Side-chain replacements in a nanobody designed against a Nostocales esterase

The target was a PHB depolymerase family esterase from Nostocales, possibly a single domain of it. The site combined a helical stretch with neighbouring loops, offering nonpolar patches, charged side chains and exposed backbone. All structures and binding changes came from a prediction model's assessment of each interface, and none was measured.

Target sequence: MSVEKRSHDTSNSSLPYIFSPANTNKPAPLVLFLHGAKDRGTDINVLLKWGFPLFVDSSASLPYVFVAPQLPEGQTWVDRAEDVIALLDHIIATHSIDPSRVIISGFSLGTAGAWHIAASYPGRFAGLVAISGRVYPKH

Starting nanobody: QVQLVESGGGLVQAGDSLRLSCAASGRTDGILVMGWFRQAPGKERERVASIYSLDGRTDYADSVKGRFTISRDNAKRTLYLQMNTLKPEDTAVYYCAALKSGGGWYWGQGTQVTVSS

A model of the two together, with the target as the first chain:
Amino acid sequence: MSVEKRSHDTSNSSLPYIFSPANTNKPAPLVLFLHGAKDRGTDINVLLKWGFPLFVDSSASLPYVFVAPQLPEGQTWVDRAEDVIALLDHIIATHSIDPSRVIISGFSLGTAGAWHIAASYPGRFAGLVAISGRVYPKH
Amino acid sequence: QVQLVESGGGLVQAGDSLRLSCAASGRTDGILVMGWFRQAPGKERERVASIYSLDGRTDYADSVKGRFTISRDNAKRTLYLQMNTLKPEDTAVYYCAALKSGGGWYWGQGTQVTVSS
């Protein structure tokens, strides 16, 4: 089963994202992944060409829900932090998610975004995974 | 911004029932999810049950399915947990929690439930 390509639209913004369901009938953990600078743009398919999103797209089924939004050119995850949280809230509201088991993750620019968002919304994330060749403690 | 106060805990025997209440006050609009969590001594806090504001759907941890029922009374702004067929393994401090859209979790102070065999 391939990932789904969606958009979370508000009256003031649009945030395209990749979605993959969990292989479980129970409330699932959720992994929120923030890509690096080279994957910004308007073509969501660039997210699927490498790294974590490619792994997810290549997998038959996973025990977690996967969500990966895409930034437009010229923006950072700090600029769109509220939109990322609105997307997360939407998925929690509309899918079978355990809201106490949400992991935020990122690569490069996305790692900086993950730290910023986790710090700005304390308690929203059970963990943080940095994908840049280094692993930092949650903080 | 949201105040949550649990009540209804106590000491009961295995097989008994108990009903927990959580009174919500303050800014209660925008709540995405309300739920019950529990923490036994020496264990991590775990989710027990959730109820979602959008559609009223409920989810339960496997360990309590069929025995516990989460519900709410919107007029009283009160969340309930009906706990039937209690087991010693259900002994824990039970916390009411609310997740605000665009924000974080709000927690009550907890109420002790002790189930003796």

Numbering ran sequentially along each chain, without an antibody scheme. At the start, the binder's CDR1 lay on the target helix at D89, I92 and A93, CDR2 reached the helix end and adjoining loops, and CDR3 met target D89, P99 and R124. Binder framework residues R47 and D62 formed salt bridges with target D98 and K26, respectively.

1. L54F, in CDR2, gave a large predicted loss. The leucine had only grazed target A93 and T94, and with phenylalanine the model could not place the binder confidently. The ring may have been too bulky for the end of the helix.

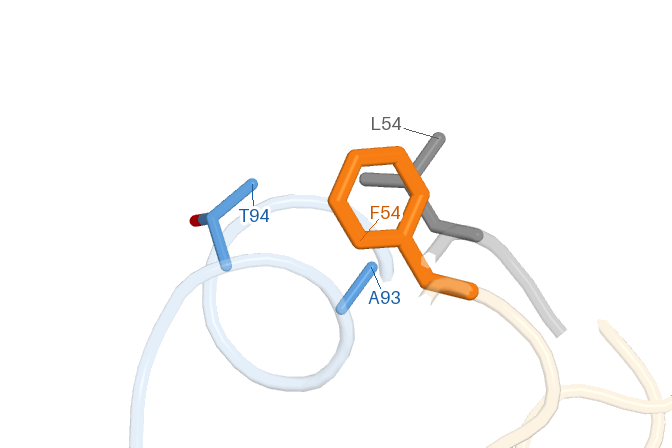
L54F beside target A93 and T94, with the old side chain in gray, the new one in orange and target residues in blue. Each close-up shows one of several predicted models, with close polar atoms joined by dashes; the discussion ignores those that don't recur across predictions.

2. With L99P in CDR3, predicted affinity decreased sharply. The leucine had rested against target R124, and the variant had no reliable binding geometry. Proline probably both removed that packing and constrained the loop's backbone.

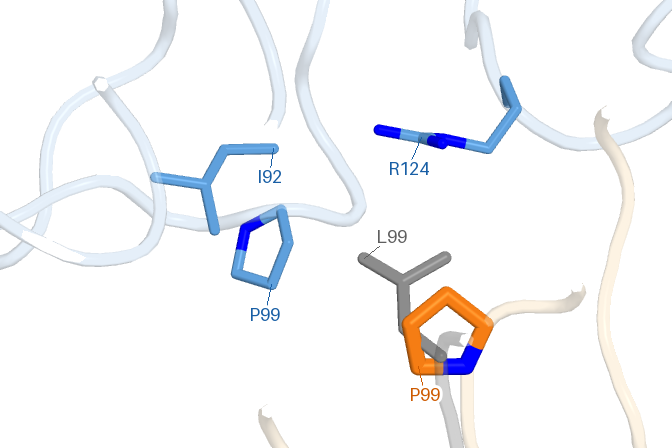
L99P laid onto the earlier pose, with target I92, P99 and R124.

3. G103R, in CDR3, came out behind in the prediction. Its backbone hydrogen bond to target R124 survived, and binder Y52 and L99 gained contact with target P99. However, binder F37 and R47 lost their packing on target S100 and D98, and binder R57 lost its bond to the target I92 backbone. Accommodating a long, positive side chain near another arginine may have shifted the binder.

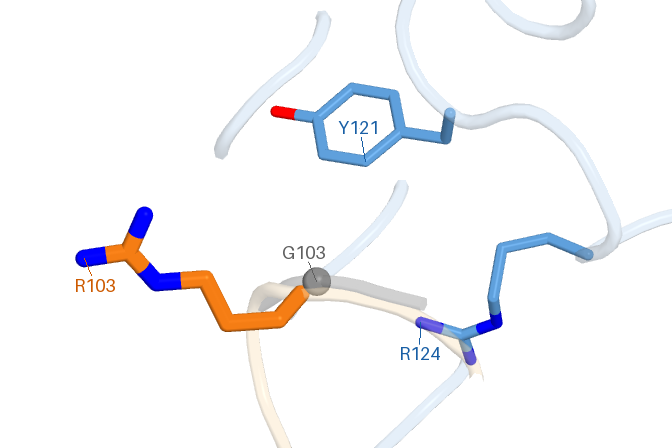
L-shaped

4. L32F, in CDR1, left predicted affinity essentially unchanged, and the starting design remained the running best. Phenylalanine covered target D89, I92 and A93 as leucine had, suggesting that this helix face accepted either large hydrophobic side chain.

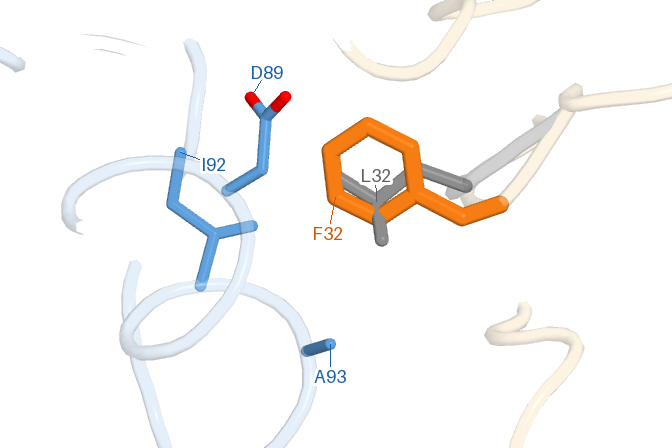
L32F against target D89, I92 and A93.

5. The CDR3 replacement W105I was predicted to bind much worse. Tryptophan had lain against target P99, whereas isoleucine left the complex uncertain. Aromatic faces pack well on proline rings, and the smaller, branched side chain probably could not supply that surface.

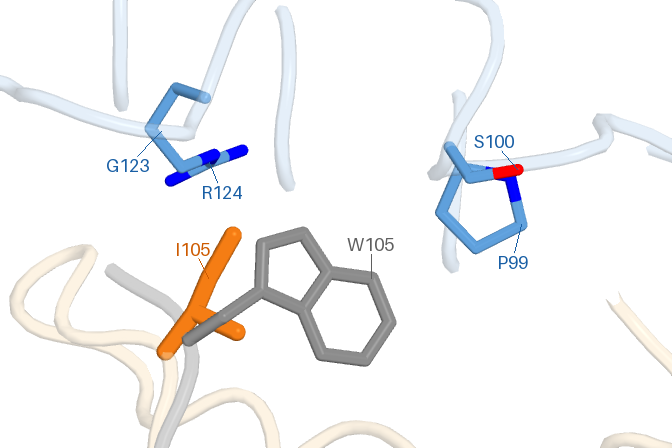
W105I laid onto the earlier pose, with target P99, S100, G123 and R124.

6. D59L, in CDR2, underperformed badly in silico. Leucine touched target P27 as aspartate had, but binder R47 no longer packed against target D98. The aspartate's charge may have helped to position that arginine.

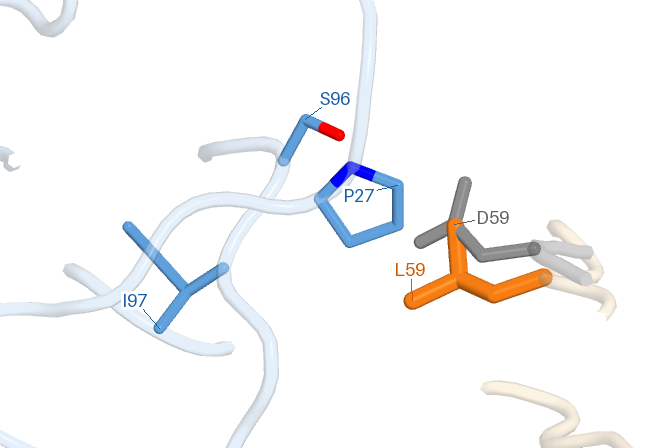
D59L with target P27, S96 and I97.

7. D59F produced a large predicted loss as well. Contact with target P27 persisted and no other interaction was lost, so the contacts did not explain the result. Together with the leucine variant, it suggested that a nonpolar surface was no substitute for the carboxylate.

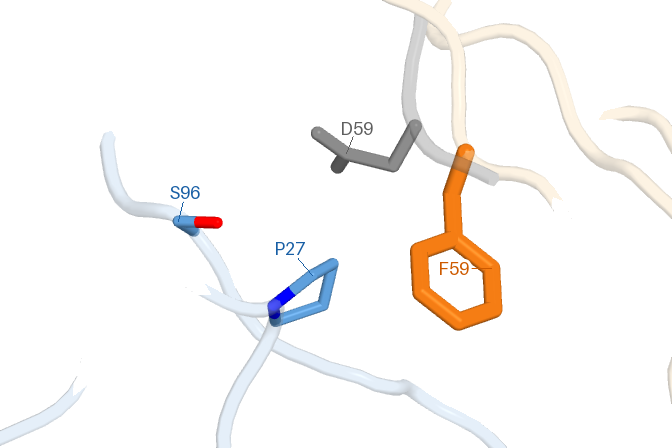
D59F with target P27 and S96.

8. D59P fell far behind in the prediction. In place of the aspartate's contact with target P27, no dependable arrangement of the two chains emerged. Proline also lacked the charge, and it may additionally have distorted the binder's strand.

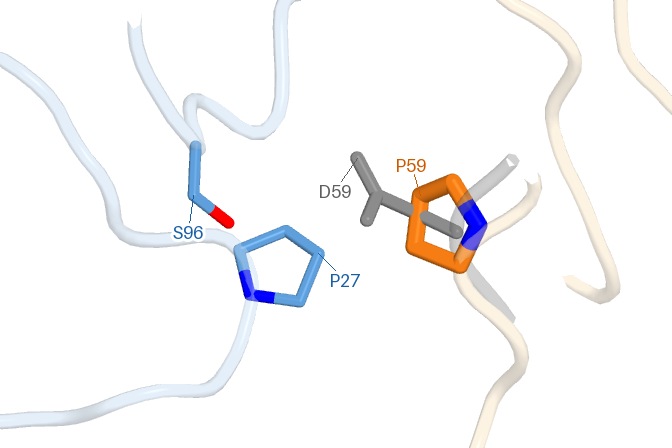
D59P with target P27 and S96.

9. Predicted affinity decreased steeply with L32N. Leucine had covered target D89, I92 and A93, but the asparagine variant could not be positioned with confidence. Since phenylalanine was tolerated, the likely problem was a small polar amide facing the nonpolar I92 and A93.

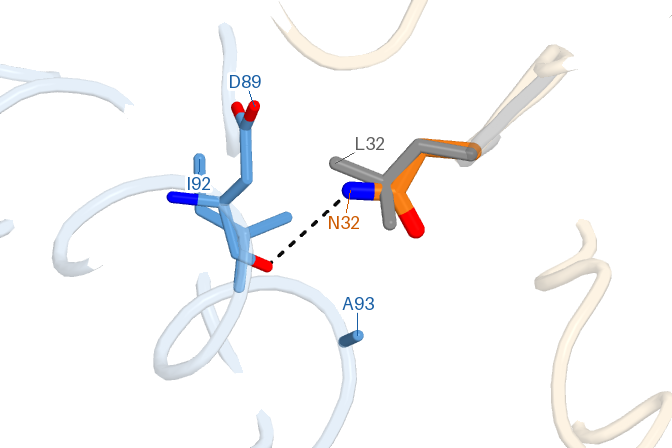
L32N with target D89, I92 and A93.

10. R57Y, in CDR2, was predicted to bind far worse. Arginine had hydrogen-bonded to the backbone of target I92, A93 and H95, while tyrosine gave no trustworthy complex. A guanidinium group can donate to several carbonyls at a helix end, which a single hydroxyl presumably could not match.

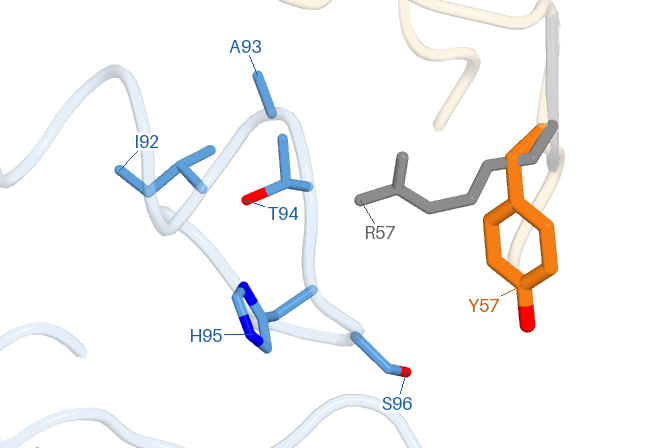
R57Y laid onto the earlier pose, with target I92, A93, T94, H95 and S96.

11. L54I underperformed the running best in silico. Isoleucine packed on target A93, where leucine had only brushed A93 and T94, so the closer contact did not account for the loss. With phenylalanine also disfavored, the position may have depended on leucine's particular shape.

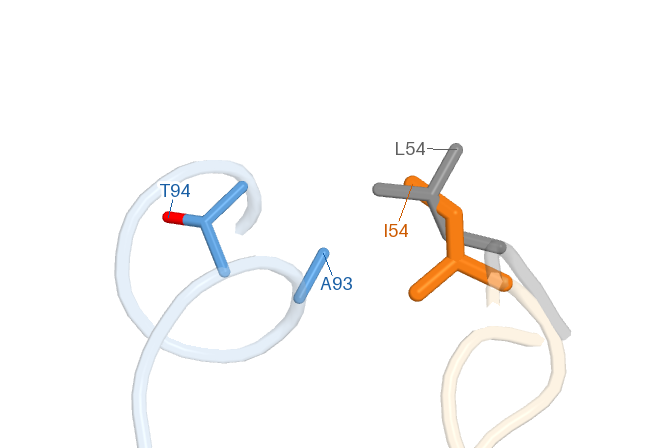
L54I beside target A93 and T94.

12. G104T, in CDR3, gave a predicted gain and became the running best. Glycine had made only marginal contact with target R124, whereas threonine hydrogen-bonded to the backbone of target P122. A short side chain with a hydroxyl apparently suited this loop, adding an anchor with little bulk.

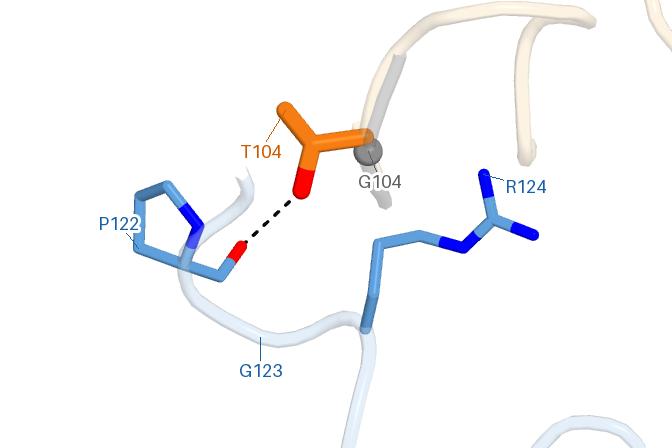
G104T with target P122, G123 and R124.

13. V33A, in CDR1 of the design carrying T104, led to a large predicted loss. Valine had packed against target P99, and with alanine the binding mode became uncertain. Removing two methyl groups may have left a gap beside the proline or loosened the binder's own packing.

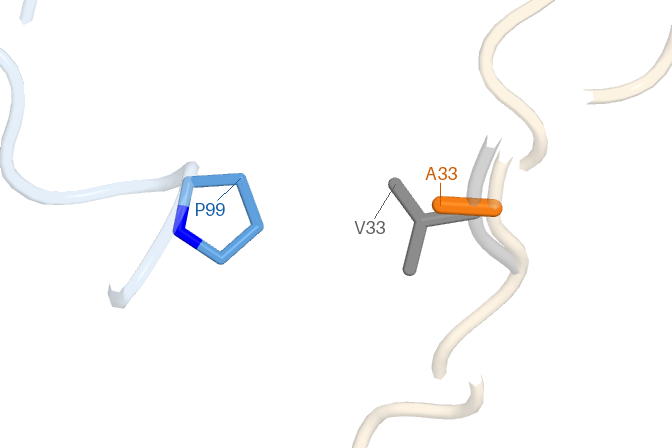
V33A laid onto the earlier pose, with target P99.

14. S101Y, in CDR3, outperformed the running best in silico and was carried forward with T104. Serine had hydrogen-bonded to target D89, and tyrosine packed against the same residue instead. Broader coverage of the helix surface probably outweighed the loss of one exposed hydrogen bond.

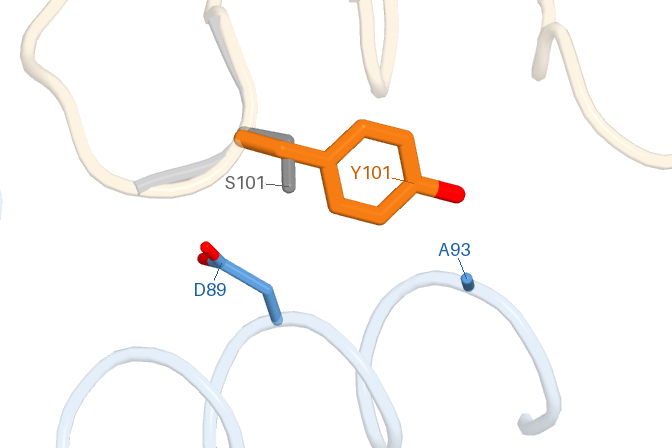
S101Y with target D89 and A93.

15. G102D, made in CDR3 alongside Y101 and T104, sharply decreased predicted affinity. The glycine backbone had hydrogen-bonded to target D89, and the variant had no well-defined placement. The new carboxylate may have been repelled by D89, or the turn may have needed glycine's flexibility.

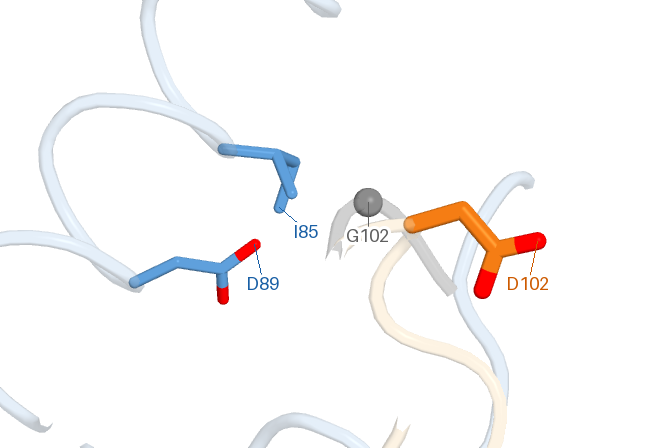
G102D laid onto the earlier pose, with target I85 and D89.

16. R57Y, now in the design carrying Y101 and T104, again came out far behind in the prediction. The arginine's bonds to the backbone of target I92, A93 and H95 were forfeited, and the model found no convincing complex. The CDR3 replacements apparently could not compensate for this anchor.

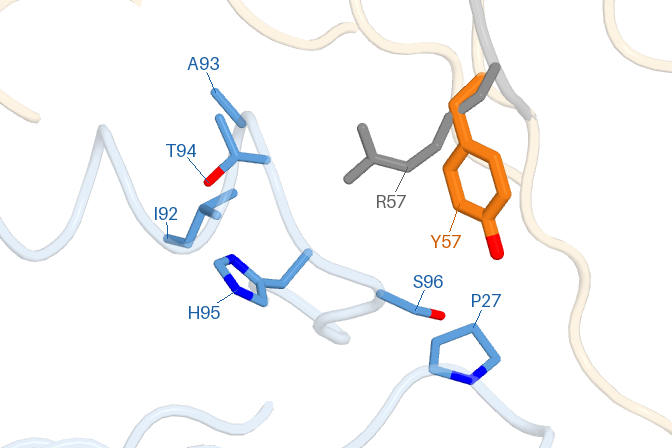
R57Y laid onto the earlier pose, with target P27, I92, A93, T94, H95 and S96.

The best design overall carried G104T and S101Y. It was predicted to bind far better than the start, with a confidently modelled interface. In this final structure, binder T104 packed against target Y121 and P122, so its benefit may have come from fit as well as from the hydrogen bond seen earlier.

Final nanobody: QVQLVESGGGLVQAGDSLRLSCAASGRTDGILVMGWFRQAPGKERERVASIYSLDGRTDYADSVKGRFTISRDNAKRTLYLQMNTLKPEDTAVYYCAALKYGGTWYWGQGTQVTVSS

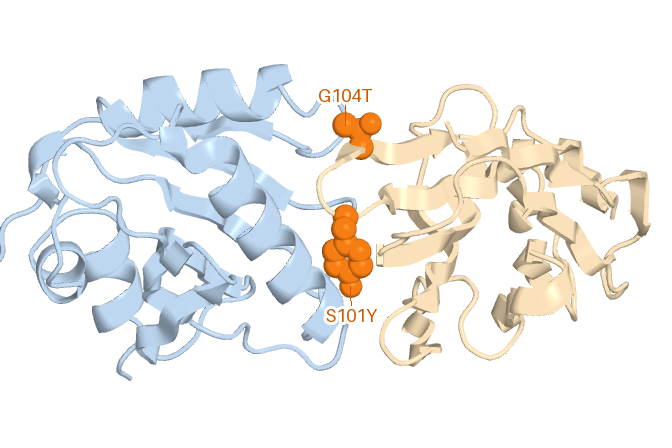
The whole final complex, with the target in pale blue, the binder in pale orange and the side chains that differ from the start as orange spheres.

The predictions favored a binder that covered the target helix at D89, I92 and A93 with leucine or phenylalanine at position 32 and tyrosine at 101, and bound the backbone at the helix end with arginine at 57. Around target P99 and R124, they favored the nonpolar binder residues V33, W105 and L99, with threonine at 104 beside target Y121 and P122. They preferred glycine at binder positions 102 and 103, whose backbones bonded to target D89 and R124, along with leucine at 54 and aspartate at 59. The framework salt bridges to target D98 and K26 were present in the final design but were never tested directly. The changes to avoid, according to the predictions, were charged side chains at the two glycines, a small polar residue at 32, smaller side chains against target P99, proline at binder 99, phenylalanine or isoleucine at 54, tyrosine at 57 and nonpolar residues at 59.